The target is a DUF3144 domain-containing protein from Betaproteobacteria.

Target sequence: MTTERSSNISQDDQVFFDLVTRFINEANKMNDEKHHRSRVSAALLFAAARYNAFTWMHRGDDNNPGQTADEAEKFFAAHYRSMFLENVEFLKARAD

Starting nanobody, numbered sequentially along the chain: QVQLQESGGGLVQAGGSLRLSCATSTHSFSRYLMAWFRQAPGKEREFVAVLSPYGDYADYANSVKNRFTISRDNAKNTVYLQMNSLKPEDTAVYYCAAKRLFYINLRSPKYYNWGQGTQVTVSS

Co-folded model of the target and the binder:
Amino acid sequence: MTTERSSNISQDDQVFFDLVTRFINEANKMNDEKHHRSRVSAALLFAAARYNAFTWMHRGDDNNPGQTADEAEKFFAAHYRSMFLENVEFLKARAD
Amino acid sequence: QVQLQESGGGLVQAGGSLRLSCATSTHSFSRYLMAWFRQAPGKEREFVAVLSPYGDYADYANSVKNRFTISRDNAKNTVYLQMNSLKPEDTAVYYCAAKRLFYINLRSPKYYNWGQGTQVTVSS
């Protein structure tokens, strides 16, 4: 609970979390509209993959996240692993 | 705020090796991408290497690829840079840096938390 509240969270970090919250709220609305949670979860994962692939393909001179699709895939896979595991810890702490 | 302290810098002959260390006391170390940047006199701070929180993604500047290896020990809250086959052009102040997974461009110095730096000098 308190581990996410820090006086050191930057304004840019807060903007990031606000965006995350907006995506989650849309997913919850789809579940309230009687789409099963597992289907909503799969759709969200696919949407993230499509958006990230499209953004990477249109990155211009910004050399992030990688020069090839293989490099980009490894980048996103590692990020997803790390984010998923962090969120498991976060949600366990809040369930208490 | 992540506080980072580099060590292991020094003077070394061309062709030699050094191992840099960067320690922190934060209990959230495993949430950070850890990176090394370097800055030679009169030049901009440049990307050297970055390593994901669990070590399954690494990226290196072309100039150091296959000579430098980034690694981390999350139990010791420490990141390392093993520098082999050192060249005079590797002479710089080396900075440890940490970034949350909220920012996609890992080679940009923007949004990193920085250490104080350690000098590496490679003599010919």
């Amino acid at each position: 609970m308190t581990t996410e509240r820090s006086s050191n969270i930057s304004q840019d970090d807060q903007v990031f979390f606000d965006l995350v919250t907006r995506f989650i709220n849309e997913a919850n609305k789809m579940n309230d509209e009687k789409h099963h949670r597992s289907r909503v979860s799969a759709a969200l994962l696919f949407a993230a993959a499509r958006y990230n692939a499209f953004t990477w393909m249109h990155r211009g001179d910004d050399n992030n996240p990688g020069q090839t699709a293989d490099e980009a895939e490894k980048f996103f896979a590692a990020h997803y692993r790390s984010m998923f595991l962090e969120n498991v810890e976060f949600l366990k702490a809040r369930a208490d | 705020q992540v506080q980072l302290q580099e060590s292991g810098g020094g003077l070394v002959q061309a062709g030699g090796s050094l191992r840099l260390s960067c320690a922190t006391s934060t209990h959230s170390f495993s949430r950070y991408l850890m990176a090394w940047f370097r800055q030679a006199p009169g030049k901009e701070r440049e990307f050297v290497a970055v390593l994901s929180p669990y070590g399954d993604y690494a990226d290196y500047a072309n100039s150091v690829k296959n000579r430098f290896t980034i690694s981390r020990d999350n139990a010791k809250n420490t990141v390392y840079l093993q520098m082999n086959s050192l060249k005079p052009e590797d002479t710089a102040v080396y900075y440890c840096a940490a970034k949350r997974l909220f920012y996609i461009n890992l080679r940009s110095p923007k949004y990193y938390n920085w250490g104080q730096g350690t000098q590496v000098t490679v003599s010919s």

Every structure and outcome below is a computed prediction, and none has been checked in the lab.

## Design 1: Positions 54 and 56

In the nanobody's CDR2 loop, Tyr54 rests against the target's Arg81, Ser82 and Leu85, while Asp56 touches Ala78 and forms a salt bridge with Arg81. Does predicted binding survive Tyr54 to Val and Asp56 to Asn intact?

Result: No, it weakens sharply, and the complex can't be modelled reliably. An aromatic ring and a charge pair disappear together, so either loss could be responsible.

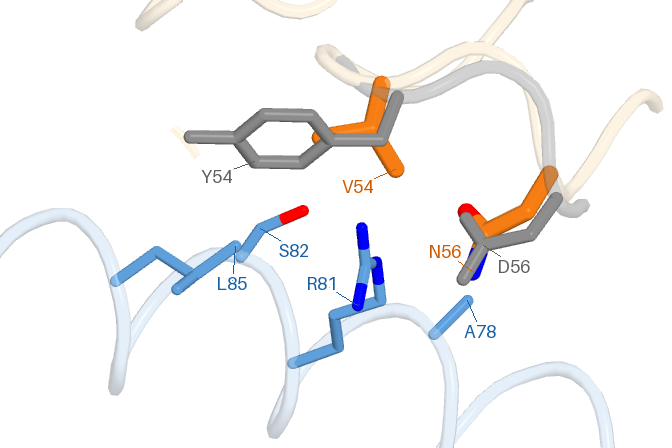
Tyr54 to Val and Asp56 to Asn near the target's Ala78, Arg81, Ser82 and Leu85, with old side chains in gray, new ones in orange and target residues in blue. Only one of the repeated predictions is pictured each time, with dashes for its possible hydrogen bonds; only those that persist from model to model count as bonds in the text.

## Design 2: Position 104

Ile104, in CDR3, leans on the target's Phe75. Does Ile104 to Gly undermine what the parent sequence, the best so far, already does well?

Result: Yes, it undermines predicted binding. Gly104 only grazes the target's Asn64, and the pose shifts: the binder's Leu101 leaves the target's His79, Ser82 and Met83 for Asp13 and Phe16. A hydrophobic side chain at 104 probably helps anchor the loop.

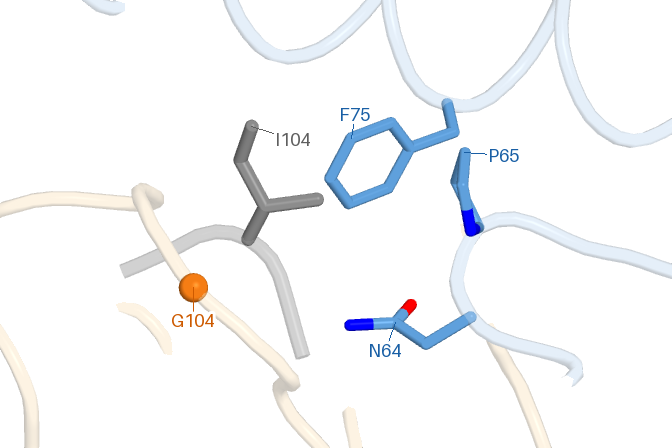
Ile104 to Gly, with the target's Asn64, Pro65 and Phe75.

## Design 3: Position 54

The binder's Tyr54 lies across the target's Arg81, Ser82 and Leu85. Is Tyr54 to Val, on its own, an upgrade?

Result: No, it is a major predicted downgrade, with no trustworthy pose. This mutation is enough to derail the model even with Asp56 in place. Valine is hydrophobic, but likely too short to cover the stretch of helix that the ring spans.

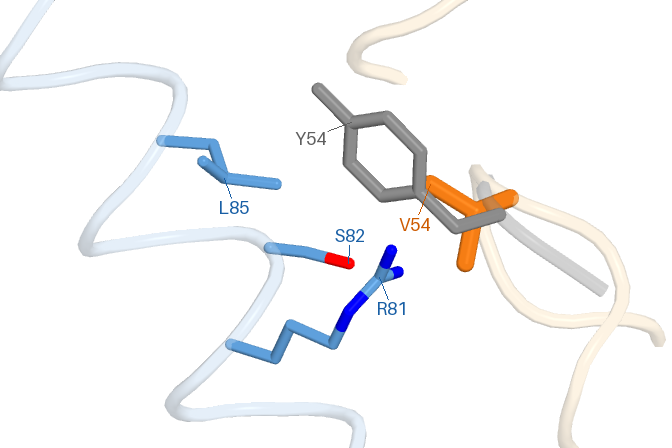
Tyr54 to Val, with the target's Arg81, Ser82 and Leu85.

## Design 4: Positions 101 and 111

In CDR3, Leu101 contacts the target's His79, Ser82 and Met83, and Tyr111 both touches and hydrogen-bonds to Asp12. Claim: the variant with Leu101 to Val and Tyr111 to Asn binds about as well as the parent sequence. True or false?

Result: False; it is predicted to bind better and becomes the parent sequence. Val101 still meets the target's Ser82 and Met83, and Asn111 keeps the hydrogen bond. The binder's Tyr103 also gains packing and a backbone hydrogen bond with the target's Asp13. Smaller side chains may let the loop settle closer, though neither mutation can take sole credit.

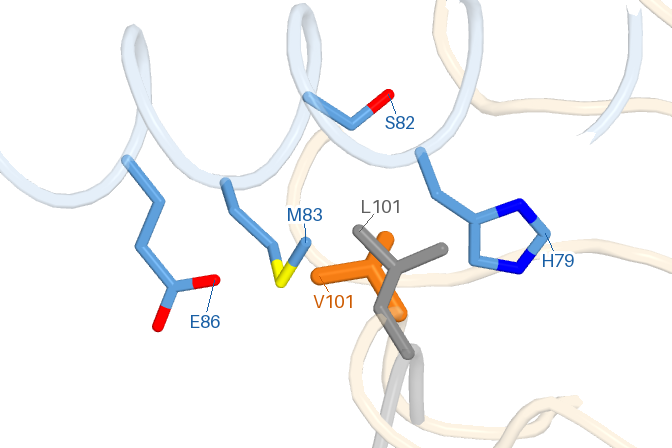
Leu101 to Val, with the target's His79, Ser82, Met83 and Glu86.

## Design 5: Positions 54 and 101

The binder's Tyr54 covers the target's Arg81, Ser82 and Leu85, and Val101 sits against Ser82 and Met83. Which direction does binding move with Tyr54 to Asn and Val101 to Phe?

Result: Steeply downward, the model predicts. Phe101 reaches the target's Ala78, His79 and Ser82, but Asn54 retains only Arg81, and the binder's Pro53 and Asp56 lose their packing. CDR2 seems to loosen without its tyrosine, although the bulkier residue at 101 could contribute.

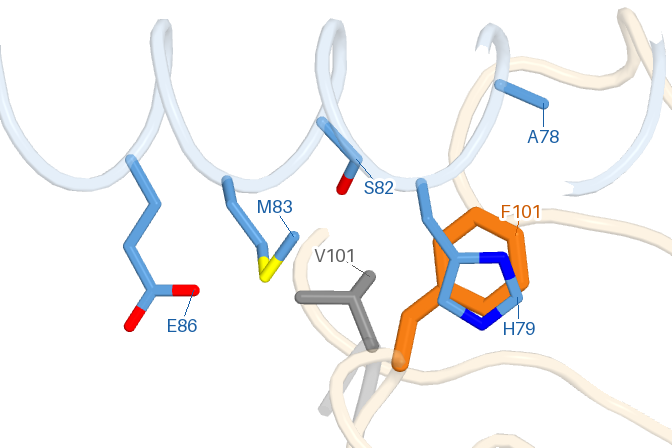
Val101 to Phe, with the target's Ala78, His79, Ser82, Met83 and Glu86.

## Design 6: Positions 31 and 101

In the parent sequence, Arg31 of CDR1 packs and forms a salt bridge with the target's Glu86, while Val101 touches Ser82 and Met83. Does predicted binding survive Arg31 to Gln and Val101 to Ile intact?

Result: No, it weakens. Gln31 still touches the target's Glu86 but has no charge to pair with it, and Ile101 extends to that same glutamate. The lost salt bridge or some crowding at 101 could be the cause.

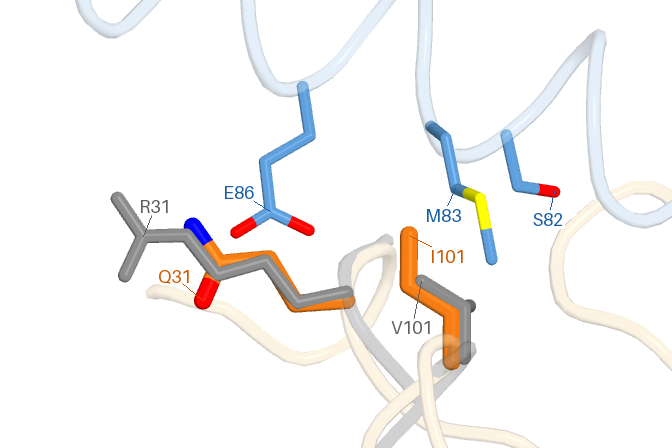
Val101 to Ile and Arg31 to Gln, with the target's Ser82, Met83 and Glu86.

## Design 7: Positions 100 and 106

In CDR3, Arg100 makes a salt bridge with the target's Glu86, and Leu106 rests on Phe75. Do Arg100 to His and Leu106 to Gly undermine what the parent sequence does well?

Result: Yes, they badly undermine predicted binding, and no dependable pose emerges. Histidine is shorter than arginine and mostly uncharged, while glycine offers nothing to pack against an aromatic ring. The two likely costs can't be separated here.

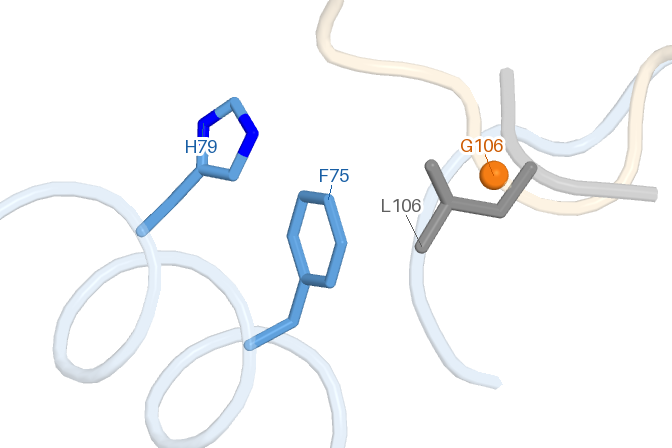
Leu106 to Gly, with the target's Phe75 and His79.

## Design 8: Positions 31 and 33

In CDR1, Arg31 pairs with the target's Glu86, and Leu33 just brushes His79. Is Arg31 to Tyr with Leu33 to Val an upgrade?

Result: Yes, a predicted upgrade, and both mutations carry forward. Tyr31 lies against the target's Glu86 and hydrogen-bonds to Glu89, while Val33 has no lasting contact. The binder's Val101 lets go of the target's Met83. Tyrosine plausibly suits this acidic patch by engaging two glutamates, though Val33 may help indirectly.

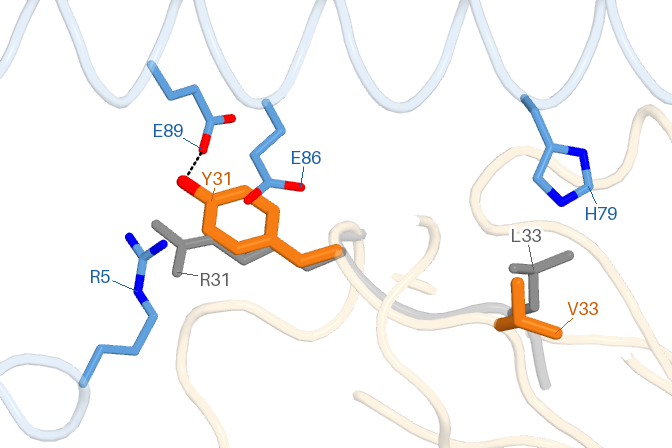
Arg31 to Tyr and Leu33 to Val, with the target's Arg5, His79, Glu86 and Glu89.

## Design 9: Positions 31 and 104

The binder's Tyr31 now engages the target's Glu86 and Glu89, and Ile104 touches Phe75. Claim: the variant with Tyr31 to Arg and Ile104 to Gly binds about as well as the parent sequence. True or false?

Result: False; it is predicted to bind much worse. Arg31 touches the target's Glu86 without recovering its salt bridge, the bond to Glu89 is gone, and Gly104 hardly reaches Phe75. That glycine hurt by itself in Design 2, and losing the tyrosine may compound the damage.

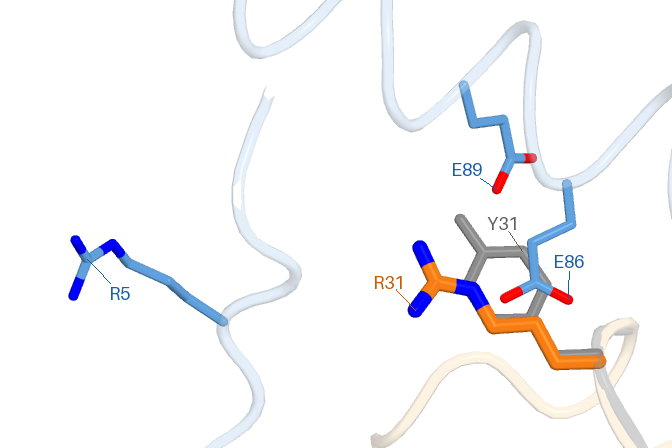
Tyr31 to Arg, with the target's Arg5, Glu86 and Glu89.

## Design 10: Positions 101 and 103

The binder's Val101 currently contacts the target's His79 and Ser82. Tyr103 nestles against the target's Asp12 and Asp13, hydrogen-bonding to both backbones and the Asp13 side chain. Which direction does binding move with Val101 to Tyr and Tyr103 to Phe?

Result: Downward, in the prediction. Tyr101 hydrogen-bonds with the target's His79, Ser82 and Glu86, but Phe103 scarcely meets either aspartate. The missing hydroxyl probably costs more than the new contacts repay, although a ring at 101 may itself fit awkwardly.

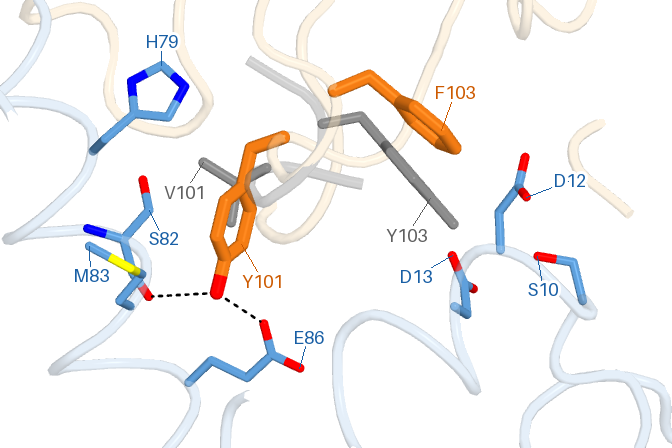
Val101 to Tyr and Tyr103 to Phe, with target residues including Asp12, Asp13, His79, Ser82 and Glu86.

## Design 11: Position 104

The binder's Ile104 packs only against the target's Phe75. Does predicted binding survive Ile104 to Phe intact?

Result: Yes, and it improves, making this the parent sequence. Phe104 keeps the target's Phe75 and adds Phe76, His79 and Met83. These form a largely aromatic and hydrophobic patch, which a broad ring appears to fill better than isoleucine does.

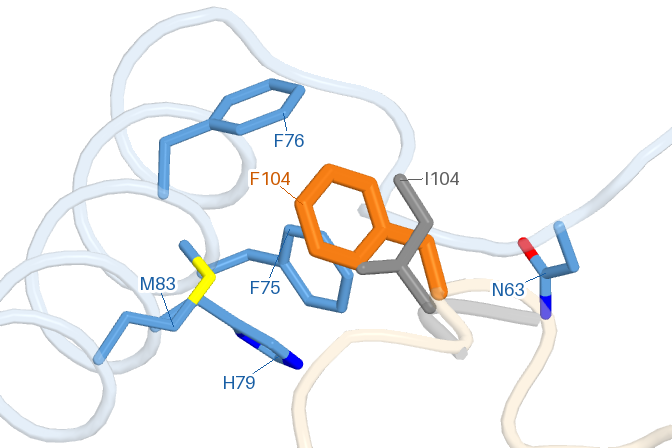
Ile104 to Phe, with the target's Asn63, Phe75, Phe76, His79 and Met83.

## Design 12: Positions 54 and 104

The binder's Tyr54 spans the target's Arg81, Ser82 and Leu85, while Phe104 meets Phe75, Phe76, His79 and Met83. Do Tyr54 to Arg and Phe104 to Glu undermine the parent sequence's strengths?

Result: Yes, predicted binding suffers severely, and the model finds no convincing pose. In the parent's arrangement, Arg54 would face the target's positively charged Arg81, and Glu104 would put a charge among nonpolar side chains. Either could be disruptive.

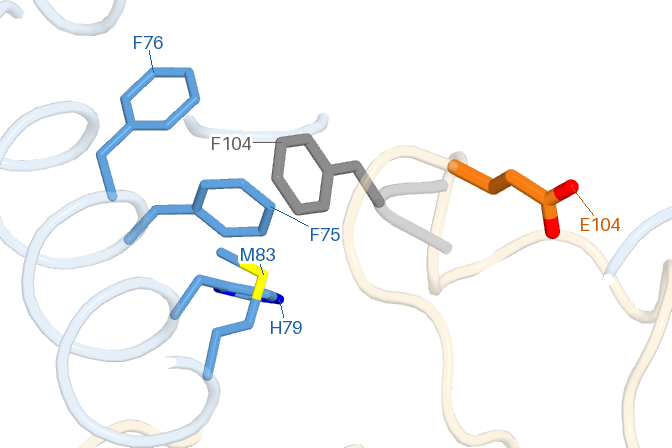
Phe104 to Glu, laid onto the parent sequence's pose, with the target's Phe75, Phe76, His79 and Met83.

## Design 13: Position 104

The binder's Phe104 sits among the target's Phe75, Phe76, His79 and Met83. Is Phe104 to Ser an upgrade?

Result: No, it is a predicted downgrade. Ser104 only skims the target's Asn63 and Phe75. Like glycine, this small side chain presumably leaves the hydrophobic patch uncovered.

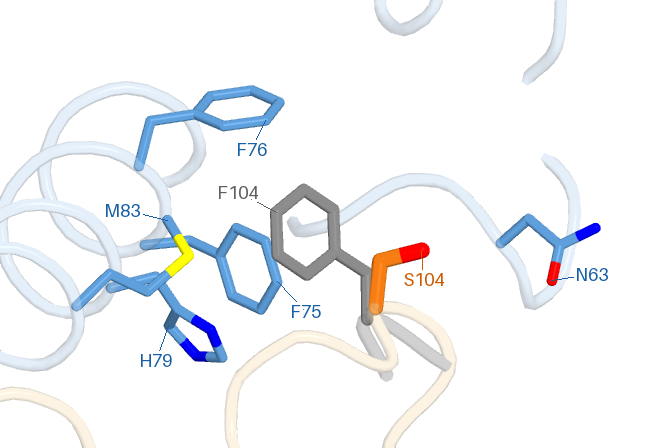
Phe104 to Ser, with the target's Asn63, Phe75, Phe76, His79 and Met83.

## Design 14: Position 104

Again the binder starts with Phe104 against the target's Phe75, Phe76, His79 and Met83. Claim: the Phe104 to Trp variant and the parent sequence bind about equally. True or false?

Result: True, about equally in the model, so Phe104 stays. Trp104 touches the same target residues, and the binder's Val101 trades the target's His79 for Met83. The patch seems to accept a larger aromatic without rewarding the extra size.

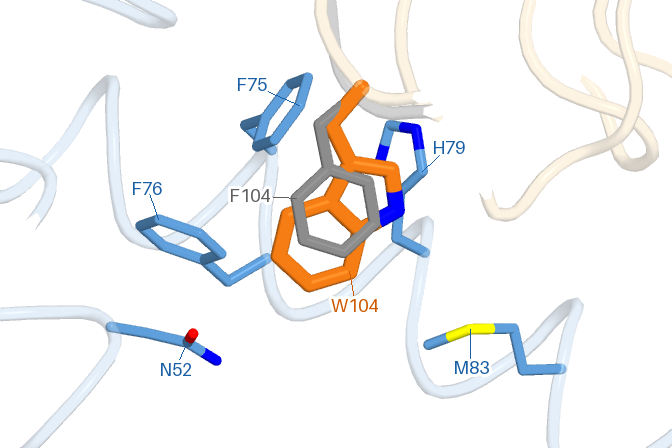
Phe104 to Trp, with the target's Asn52, Phe75, Phe76, His79 and Met83.

## Design 15: Positions 31 and 107

The binder's Tyr31 touches the target's Glu86 and hydrogen-bonds to Glu89, whereas Arg107 in CDR3 has no consistent partner on the target. Which direction does binding move with Tyr31 to Glu and Arg107 to Ala?

Result: The prediction points downward. Glu31 loses the hydrogen bond and brings a negative charge close to the target's Glu86, while Ala107 remains out of contact. Repulsion is the likelier culprit, and a new salt bridge from the binder's Lys110 to the target's Asp12 doesn't make up the difference.

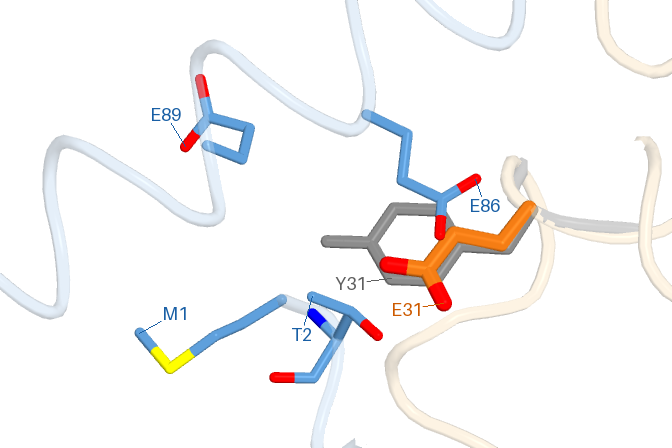
Tyr31 to Glu, with the target's Met1, Thr2, Glu86 and Glu89.

## Design 16: Positions 54 and 100

The binder's Tyr54 rests on the target's Arg81, Ser82 and Leu85, and Arg100 pairs with Glu86. Does predicted binding survive Tyr54 to Glu and Arg100 to Asn intact?

Result: No, it falls steeply, leaving no credible pose. A glutamate might pair with the target's Arg81, but it lacks tyrosine's flat packing surface, and asparagine can't form a salt bridge. Both mutations may contribute.

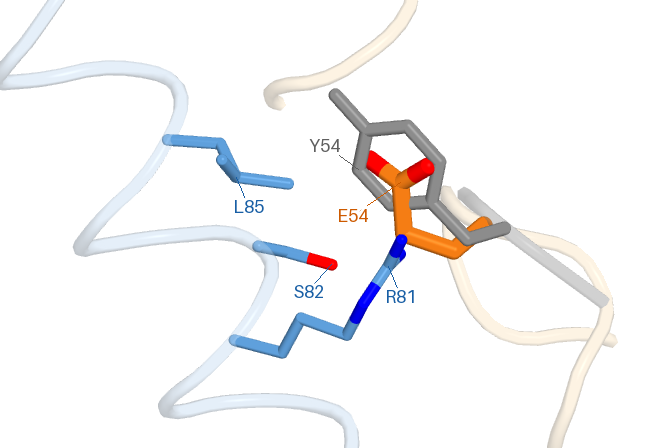
Tyr54 to Glu, with the target's Arg81, Ser82 and Leu85.

## Design 17: Positions 31 and 102

The binder's Tyr31 engages the target's Glu86 and Glu89, while Phe102 in CDR3 packs against Asp13, Phe16 and Phe17. Do Tyr31 to Glu and Phe102 to Lys undermine what the parent sequence does well?

Result: Yes, they heavily undermine predicted binding. Glu31 again sits near a like charge. Lys102 makes a salt bridge with the target's Asp13 and keeps Phe16, but loses Phe17. The binder's Tyr103 also gives up its bonds to the target backbone, and Asn111 its bond to the target's Asp12. The drop exceeds Design 15's, suggesting that a charge pair is a poor substitute for the ring at 102.

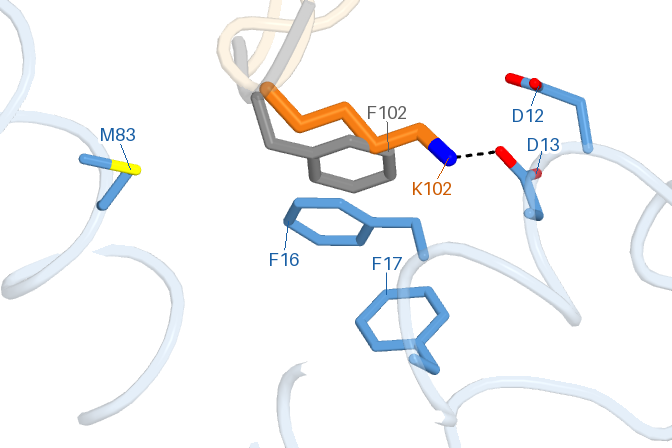
Phe102 to Lys, with the target's Asp12, Asp13, Phe16, Phe17 and Met83.

## Design 18: Position 102

The binder's Phe102 lies against the target's Asp13, Phe16 and Phe17. Is Phe102 to Trp an upgrade?

Result: No, the model sees more of a sidegrade, and Phe102 stays. Trp102 preserves the packing and hydrogen-bonds to the target's Asp13, but the binder's Tyr103 loses its bond to the backbone of the target's Asp12. The gain and loss may cancel.

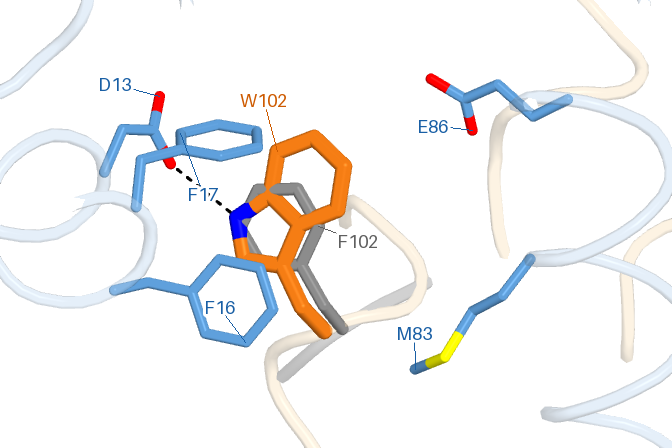
Phe102 to Trp, with the target's Asp13, Phe16, Phe17, Met83 and Glu86.

## Design 19: Position 102

The parent sequence still has Phe102 on the target's Asp13, Phe16 and Phe17. Claim: the Phe102 to Tyr variant binds about as well. True or false?

Result: True, the two are predicted to bind about equally, and the parent sequence stands. Tyr102 keeps the packing and adds a hydrogen bond to the target's Asp13. The ring seems to do the work, perhaps because the new bond merely replaces one with water.

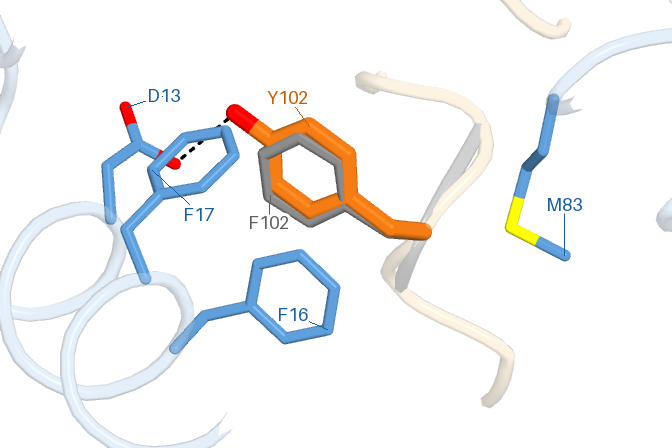
Phe102 to Tyr, with the target's Asp13, Phe16, Phe17 and Met83.

## What this target wants

The best overall is Design 11, which has a confidently modelled interface and is predicted to bind far better than the starting nanobody. It carries Arg31 to Tyr, Leu33 to Val, Leu101 to Val, Ile104 to Phe and Tyr111 to Asn.

Final sequence: QVQLQESGGGLVQAGGSLRLSCATSTHSFSYYVMAWFRQAPGKEREFVAVLSPYGDYADYANSVKNRFTISRDNAKNTVYLQMNSLKPEDTAVYYCAAKRVFYFNLRSPKNYNWGQGTQVTVSS

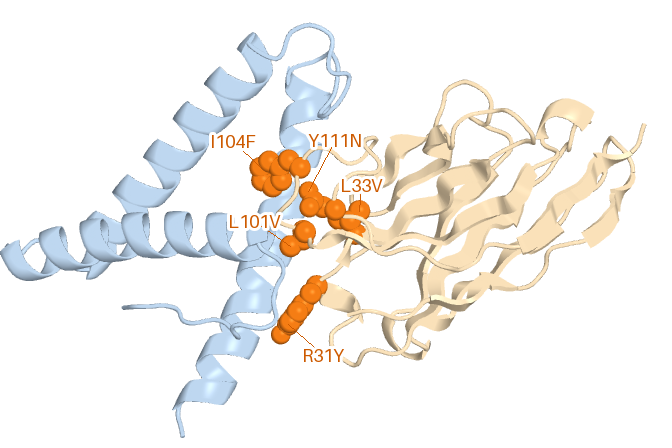
The whole final complex, with the target in pale blue, the binder in pale orange and side chains that differ from the start as orange spheres.

The predictions favor aromatic rings at the heart of the interface. Binder position 104 does best with Phe or Trp against the target's Phe75, Phe76, His79 and Met83. Position 102 accepts Phe, Tyr or Trp against the target's Phe16 and Phe17. The binder's Tyr54, over the target's Arg81, Ser82 and Leu85, looks especially hard to replace: every design without it fares far worse.

Around the acidic patches, the models favor hydrogen-bond donors and positive charge: the binder's Tyr103 and Asn111 at the target's Asp12 and Asp13, and Tyr31 and Arg100 at its Glu86 and Glu89. They also support a compact Val101 and keeping Asp56 and Leu106, which meet the target's Arg81 and Phe75 respectively. All of these binder positions were changed only in combination, so their individual roles are less certain.

The predictions argue against tiny side chains at binder position 104, a negative charge at 31, and trading the rings at 54, 102 or 104 for charged residues. Where a ring already fits, extra bulk or another hydrogen bond brings no clear predicted gain.